# Antibody Fv design against a Rhabditida peptidylprolyl isomerase

Target sequence: MEHKGGAPTGSDSQSKALASATAWREAVTHKIDESKCRKAETGDTIHQQYILHLEDGTFVDSSFSRNAPFIFQLNRGQVIKGMDIAMNGMCEGERRKVIIPSEYGYGDDGRPPQIPGKARLYFDITLEKLIKKDELMNDSHLTYHS

Starting Fv, numbered sequentially along each chain: VH: QVQLQESGPGLVAPSQSLSITCTVSGFSLSFNGVNWVRQPPGKGLEWLGMINLEGKGYYNSALKSRLSISKDNSKSQVFLKMNSLHTDDTARYYCARKAQEALDYWGQGTTLTVSS VL: DIVLTQSPASLSASVGETVTITCRASGNINSALAWYQQKQGKSPQLLVYYGSRLADGVPSRFSGSGSGTQYSLKINSLQPDDFGSYYCQHGYNSPYTFGGGTKLEIK

Predicted structure:
Amino acid sequence: MEHKGGAPTGSDSQSKALASATAWREAVTHKIDESKCRKAETGDTIHQQYILHLEDGTFVDSSFSRNAPFIFQLNRGQVIKGMDIAMNGMCEGERRKVIIPSEYGYGDDGRPPQIPGKARLYFDITLEKLIKKDELMNDSHLTYHS
Amino acid sequence: QVQLQESGPGLVAPSQSLSITCTVSGFSLSFNGVNWVRQPPGKGLEWLGMINLEGKGYYNSALKSRLSISKDNSKSQVFLKMNSLHTDDTARYYCARKAQEALDYWGQGTTLTVSS
Amino acid sequence: DIVLTQSPASLSASVGETVTITCRASGNINSALAWYQQKQGKSPQLLVYYGSRLADGVPSRFSGSGSGTQYSLKINSLQPDDFGSYYCQHGYNSPYTFGGGTKLEIK
Repeated sequence: MEHKGGAPTGSDSQSKALASATAWREAVTHKIDESKCRKAETGDTIHQQYILHLEDGTFVDSSFSRNAPFIFQLNRGQVIKGMDIAMNGMCEGERRKVIIPSEYGYGDDGRPPQIPGKARLYFDITLEKLIKKDELMNDSHLTYHS
Repeated sequence: QVQLQESGPGLVAPSQSLSITCTVSGFSLSFNGVNWVRQPPGKGLEWLGMINLEGKGYYNSALKSRLSISKDNSKSQVFLKMNSLHTDDTARYYCARKAQEALDYWGQGTTLTVSS
Repeated sequence: DIVLTQSPASLSASVGETVTITCRASGNINSALAWYQQKQGKSPQLLVYYGSRLADGVPSRFSGSGSGTQYSLKINSLQPDDFGSYYCQHGYNSPYTFGGGTKLEIK
């Protein structure tokens, strides 16, 4: 069993090594050139667009249907473990499809009534905007509207 | 570019079986679902079923006993099979890619005639 | 199964007019509602998804609105190219049913 945040092999990292024995699956669907990549790291603020389905195709939730991005701080326990793993190291503007096994999602209990226990989670994710931890803390008097 | 193309027998006798192949390109069946839809002449669209990423089929409740959807990811093909045909099954049959809770790319469709 | 009731079944309007087509769902579909245009002899084409978002390349004179169980497609300043049939479909859960369709004739 792979550890949380297991590193890719380093040759072709289209899937997480941690997921190979647990049905984790991942594909980059819109790639950002490495020279232009602003990478998501611990403590950064993520503005994410996402779509979530169950295995049978049932629609659970989407930022697009609410017309607002989902905003959270990476690796701060604000999202399921699988989402922190999936977003870590993504480039700003990158899009991925990720299948998260229940042990990195909502586990045996699920999140009733929408997500049953043991559910695999089918995500389309986009890192729409990245605010680096230092960018927020470097200005005196953070603006509420920027 | 995303493309889907249906290929089927055209004409089939009643009580026989239908088999239609959807060949896709420009996207992976490992990460995209495909839906089947039919349209009888002069009538509306009827959802038939879908195949999910893992290869499991989901079907129209009224047709479930006669339908089977399968795929071969390596050939980029999805297959629709329907048993026990009758003349009401005469229609144009489409395959389409599901994305964002909608069918964003459609094949051109193939016509099936079930002659009595 | 969720049933979509689409109205009107047919409608005639002149070039330049504005028309509205409605789609009512028998249960909440959480804005998972799509609109398609189908011209005579052609495959359907996606116009709107998530109730209000325009598909790429769709002219801005098309707009979708609604939430919960009530949805509408509005076509401003009708053009001759808008002739055809229109369908709603929900993408909430299987089966992904369609509305009965609306045939739009332009005169």

All structures and outcomes were computed, not measured, with each effect taken from a comparison of predicted interfaces.

## Round 1: VL Y92E

VL Tyr92, in CDR-L3, lay against the target's loop residue Phe59 and shared a backbone-to-backbone hydrogen bond with it. In the modelled complex, the Y92E variant bound far less favorably than the starting design.

The variant could not be placed reliably on the target, and the starting design remained the running best. Glutamate can still make backbone bonds, so the likelier problem was trading an aromatic ring for a charge beside a hydrophobic side chain.

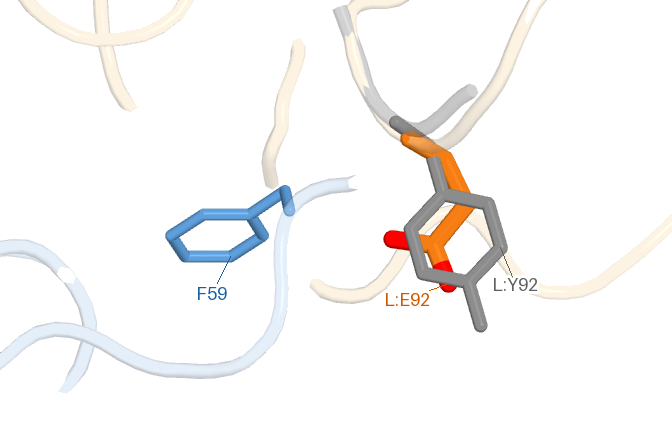
VL Y92E near target Phe59, overlaid on the earlier design's pose, with the old side chain gray, the new one orange and target residues blue. Each close-up shows one of several predicted models, with close polar atoms joined by dashes; a bond that most other predictions lack is treated as absent in the text.

## Round 2: VH N32W

VH Asn32, in CDR-H1, only grazed target Lys97. The prediction for N32W was enhanced binding, and it became the running best.

VH Trp32 rested against target Thr29 and Lys97, both in strands, and neighboring VH Phe31 gained a backbone hydrogen bond to that lysine. The broad indole ring probably covered nonpolar parts of these side chains that asparagine was too small to reach.

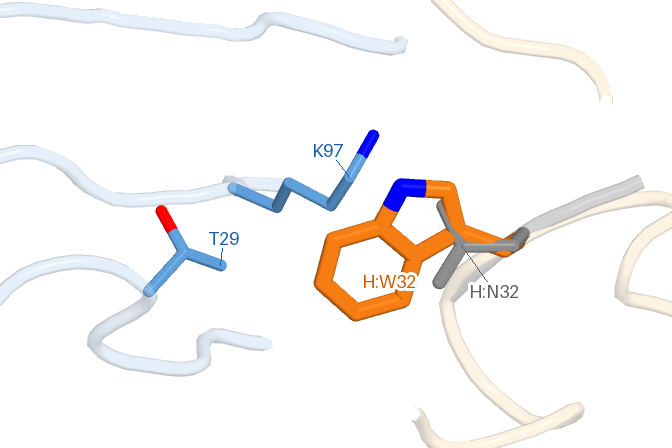
VH N32W with target Thr29 and Lys97.

## Round 3: VH F31W

VH Phe31 lay across target Arg25, Glu26, Ala27 and Lys97, with its backbone bond to the last of these. With F31W, predicted binding went up against the running best, and the substitution was kept.

VH Trp31 touched the same residues and also reached target Ile99. The backbone bond was no longer seen, and VH Trp32 lost contact with target Thr29. Wider coverage of the strand surface apparently outweighed those losses.

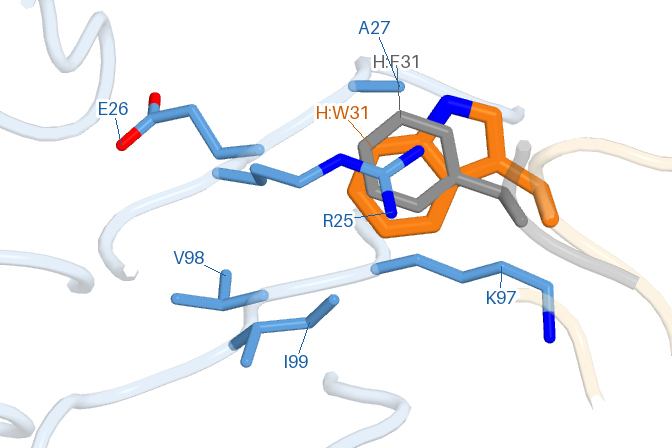
VH F31W with target Arg25, Glu26, Ala27, Lys97 and Ile99.

## Round 4: VH L53V + VL R53S

VH Leu53, in CDR-H2, leaned on target Tyr122. VL Arg53, in CDR-L2, lay against target Phe64 and hydrogen-bonded to Asn67. Taking on both substitutions was expected to impair engagement severely, so neither was kept.

VH Val53 still met target Tyr122, while VL Ser53 hardly reached Phe64 and lost the bond to Asn67. Shortening both side chains may have loosened the fit, but their separate costs could not be told apart.

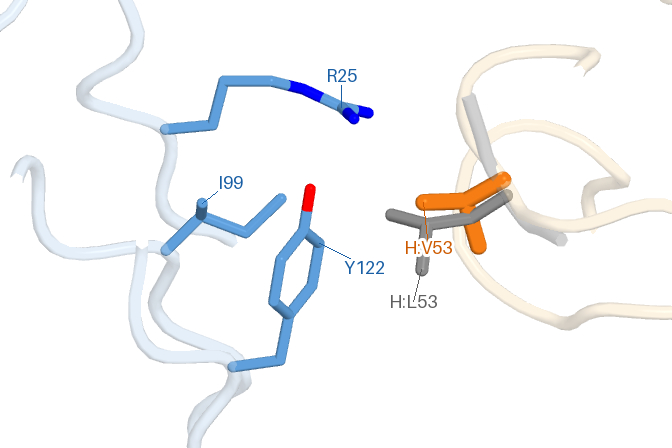
VH L53V with target Arg25, Ile99 and Tyr122.

## Round 5: VH S30A + VL G91P

VH Ser30, in CDR-H1, made a backbone hydrogen bond to target Arg25, and VL Gly91, in CDR-L3, brushed target Phe59. In simulation, the double variant bound much less favorably than the running best and was dropped.

No dependable binding arrangement emerged. Proline restricts the backbone and might have distorted CDR-L3, while alanine removed a hydroxyl that might have steadied CDR-H1. Either or both could have been responsible.

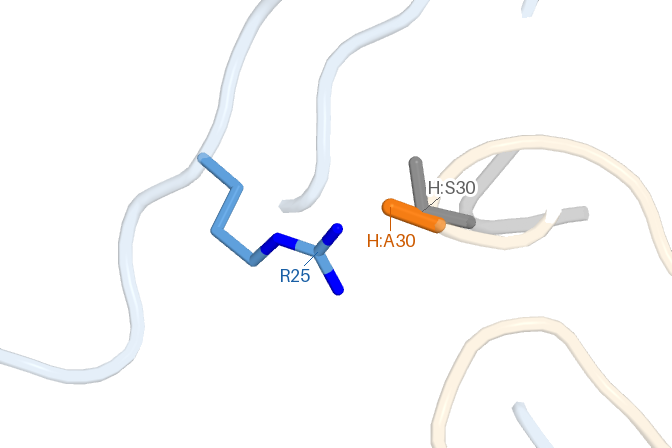
VH S30A with target Arg25.

## Round 6: VH E54D

VH Glu54, in CDR-H2, formed salt bridges with target Arg25 and Arg120 and rested against Tyr122. The predicted call on E54D was a sharp reduction in binding, leaving the running best unchanged.

The variant's position on the target was too uncertain to assign contacts. Aspartate keeps the charge but is one methylene shorter, which suggests that reaching the arginines mattered as well as being acidic.

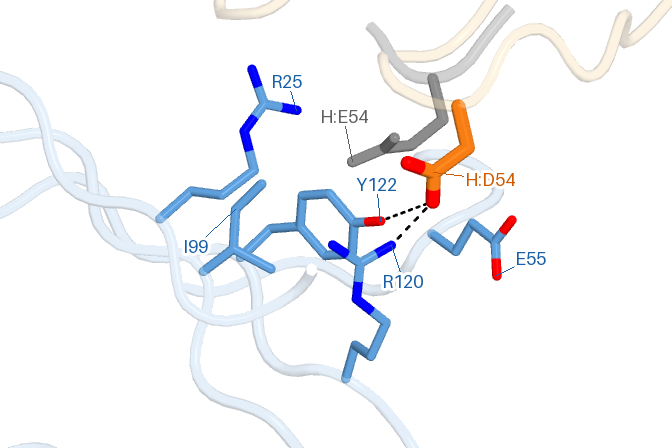
VH E54D with target Arg25, Arg120 and Tyr122.

## Round 7: VH W31D

VH Trp31 covered target Arg25, Glu26, Ala27, Lys97 and Ile99. With W31D, computed binding was far down against the running best, and tryptophan stayed.

This variant also lacked a trustworthy placement. Although the target patch includes basic residues, a small carboxylate probably could not replace a ring spread over their aliphatic stems and the nearby hydrophobic side chains.

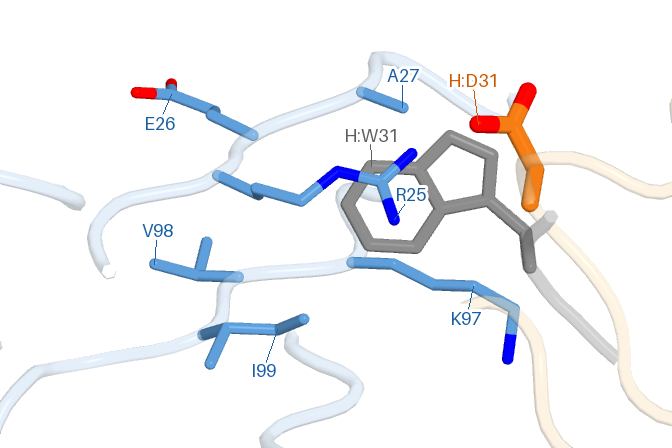
VH W31D with target Arg25, Glu26, Ala27, Lys97 and Ile99.

## Round 8: VH W31V + VL N93T

VH Trp31 spanned the target's strand patch, and VL Asn93, in CDR-L3, touched the target's loop residue Thr58. Together, the substitutions were predicted to impair engagement greatly, and they were not carried forward.

VH Val31 touched only target Lys97. VL Thr93 kept its contact with target Thr58 and added a hydrogen bond. Elsewhere, VH Trp32 regained target Thr29, VH Glu54 met target Ile99, and VH Tyr58 bonded to the backbone of target Glu55. Lost coverage at VH position 31 was a plausible cause, though the pairing left each substitution's effect unresolved.

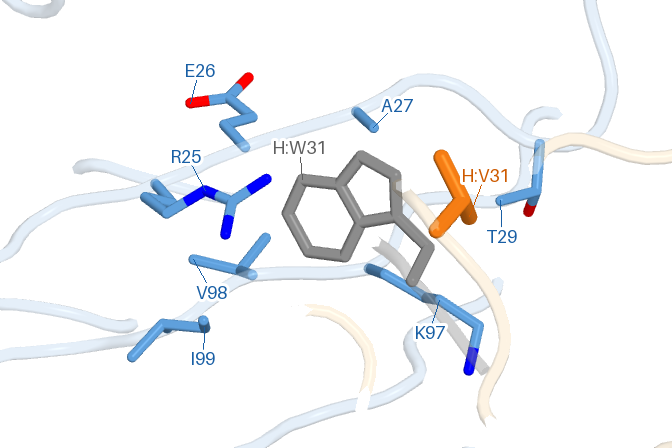
VH W31V with target Arg25, Glu26, Ala27, Lys97 and Ile99.

## Round 9: VL Y50F

VL Tyr50, in CDR-L2, sat against target Ile51, Phe59, Ser62, Phe64 and Ser65. The modelled Y50F variant bound more favorably than the running best and replaced it.

VL Phe50 kept all those contacts except target Ser65. VH Trp32 regained target Thr29, while VH Lys98 lost its hydrogen bond to the backbone of target Gly57. These shifts did not clearly explain the gain. The tyrosine hydroxyl had shown no hydrogen bond to the target, so a plain ring may have suited this largely hydrophobic site better.

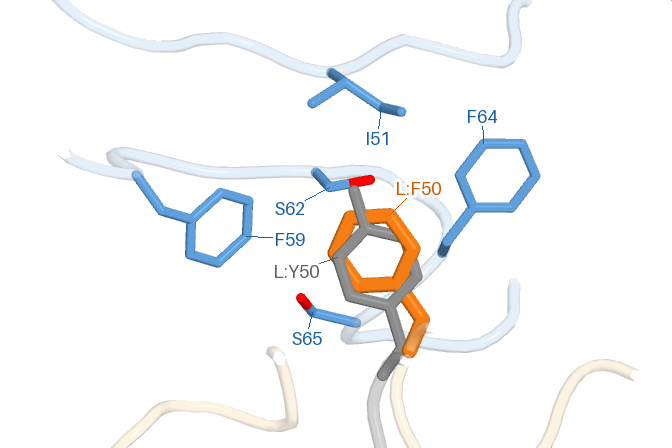
VL Y50F with target Ile51, Phe59, Ser62, Phe64 and Ser65.

## Round 10: VH L53H

VH Leu53 rested on the target's strand residue Tyr122. The prediction for L53H was reduced binding, so leucine was retained.

VH His53 touched the same tyrosine, and the contacts alone did not account for the decline. A flat, more polar imidazole may have fitted there less well than leucine's branched hydrocarbon.

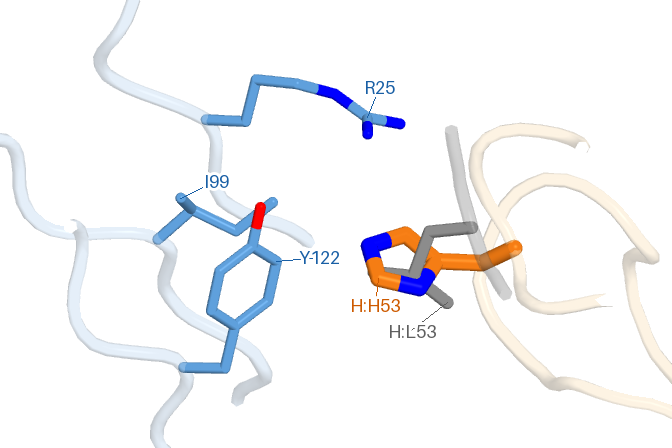
VH L53H with target Arg25, Ile99 and Tyr122.

## Round 11: VH W31D

W31D came up again, now in the design carrying VL Phe50, where VH Trp31 still covered target Arg25, Glu26, Ala27, Lys97 and Ile99. Predicted binding fell far below the running best, and the variant was set aside.

This time the contacts could be read: VH Asp31 made a salt bridge with target Arg25 and lost the rest. VH Lys56 gained a salt bridge with target Glu55, and VH Glu101 reached target Ile51. The new charge pairs apparently could not compensate for the surface left uncovered.

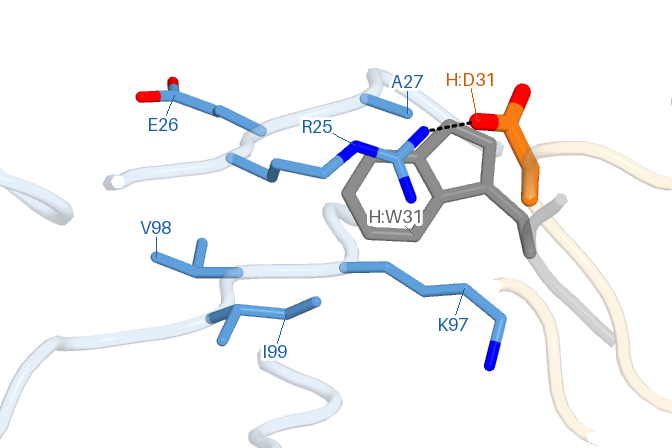
VH W31D with target Arg25, Glu26, Ala27, Lys97 and Ile99.

## Round 12: VH W31Q

VH Trp31 stretched from target Arg25, Glu26 and Ala27 across to Lys97 and Ile99. Taking on W31Q was expected to impair engagement heavily, and the running best stood.

VH Gln31 touched only target Ala27. VH Glu54 picked up target Ile99, while VH Lys56 formed a salt bridge with target Glu55 and VH Tyr58 bonded to its backbone. Since neutral glutamine also fared poorly, the missing ring seemed a better explanation at this position than aspartate's charge alone.

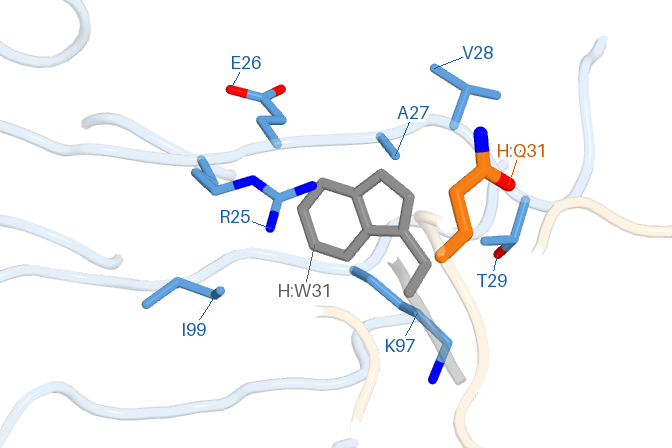
VH W31Q with target Arg25, Glu26, Ala27, Lys97 and Ile99.

## Round 13: VL N30G

VL Asn30, in CDR-L1, touched target Phe59 and made a backbone hydrogen bond to Ser65. In simulation, the N30G variant bound about as favorably as the running best, which kept its asparagine.

VL Gly30 preserved the backbone bond but gave up the contact with target Phe59. The side chain probably contributed little, perhaps because several other binder residues already surrounded that ring.

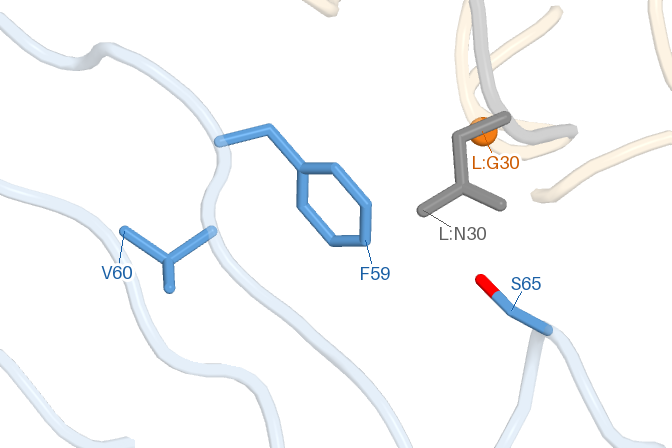
VL N30G with target Phe59, Val60 and Ser65.

## Round 14: VL Y96F

VL Tyr96, in CDR-L3, hydrogen-bonded to the backbone of target Gly57. The predicted call on Y96F was essentially no change in binding, and it was not adopted.

Without the hydroxyl, VL Phe96 simply lay against target Gly57. The bond may have been worth little once the cost of shedding water was paid, or the ring contact may have offset its loss.

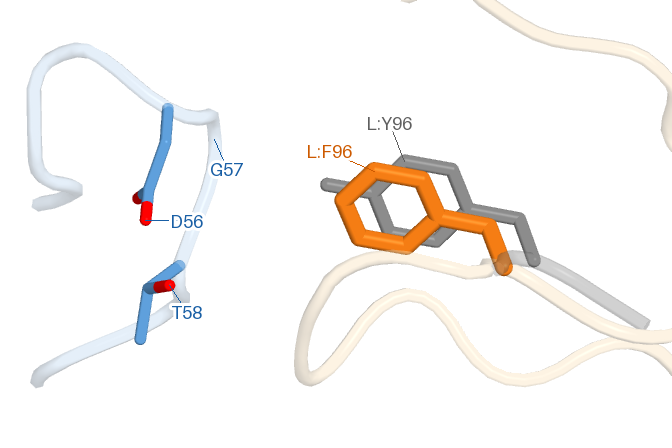
VL Y96F with target Asp56, Gly57 and Thr58.

## Round 15: VH G33F + VL A32P

VH Gly33, in CDR-H1, had no consistent contact with the target, and VL Ala32, in CDR-L1, touched target Phe59. With both substitutions, computed binding went up, and the pair entered the running best.

VH Phe33 lay against target His53 and Gly57, while VL Pro32 kept the Phe59 contact. VH Lys98 recovered its bond to the backbone of target Gly57, VH Glu54 met target Glu55, and VH Glu101 reached target Ile51. The phenyl ring may have filled empty space and the proline may have stiffened its loop, but neither was tested alone.

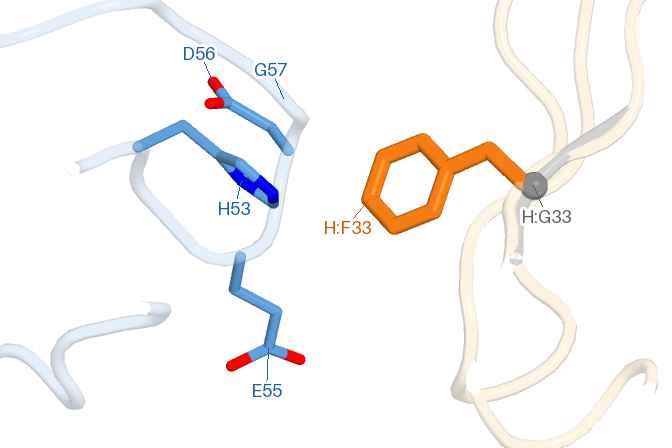
VH G33F with target His53, Glu55, Asp56 and Gly57.

## Round 16: VH W31I

VH Trp31 still lay over target Arg25, Glu26, Ala27, Lys97 and Ile99. Taking on W31I was predicted to impair engagement, so tryptophan remained.

VH Ile31 touched only target Ala27. The decline was milder than with aspartate or glutamine, though on a different background. Hydrophobicity alone seemed insufficient without the breadth of an aromatic ring.

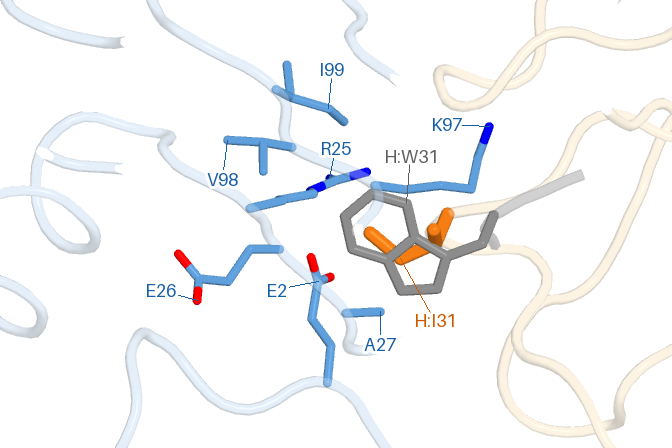
VH W31I with target Arg25, Glu26, Ala27, Lys97 and Ile99.

## The final design

The best design came from round 15 and carried VH F31W + N32W + G33F and VL A32P + Y50F. It was predicted to bind far more favorably than the starting design, with a confidently modelled interface.

Final sequence: VH: QVQLQESGPGLVAPSQSLSITCTVSGFSLSWWFVNWVRQPPGKGLEWLGMINLEGKGYYNSALKSRLSISKDNSKSQVFLKMNSLHTDDTARYYCARKAQEALDYWGQGTTLTVSS VL: DIVLTQSPASLSASVGETVTITCRASGNINSPLAWYQQKQGKSPQLLVYFGSRLADGVPSRFSGSGSGTQYSLKINSLQPDDFGSYYCQHGYNSPYTFGGGTKLEIK

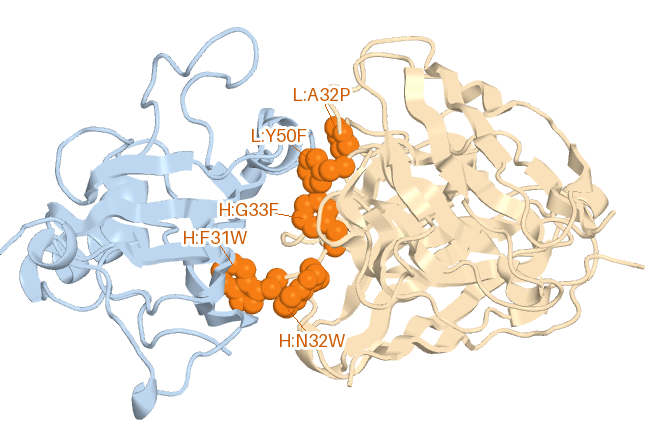
The whole final complex, with the target pale blue, the binder pale orange and the side chains that differ from the start as orange spheres.

## What the predictions favor

On the target's strand surface around Arg25, Ala27, Thr29, Lys97 and Ile99, the predictions favored broad aromatic side chains, with tryptophan at both VH 31 and VH 32. Smaller residues at VH 31 fared worse whether charged, polar or aliphatic. Nearby, they favored leucine over histidine at VH 53, against target Tyr122, and glutamate over the shorter aspartate at VH 54, which paired with target Arg120.

Around target Ile51, Phe59 and Phe64, the preference was for nonpolar contact from aromatic rings: phenylalanine at VL 50 and tyrosine rather than glutamate at VL 92. VH Phe33 and VL Pro32 were favored as a pair. The side chain at VL 30 and the hydroxyl at VL 96 appeared dispensable.

The predictions argued against trading aromatic coverage for salt bridges or extra hydrogen bonds. They also disfavored VH L53V + VL R53S, VH S30A + VL G91P and VH W31V + VL N93T, although the members of each pair were not tested separately.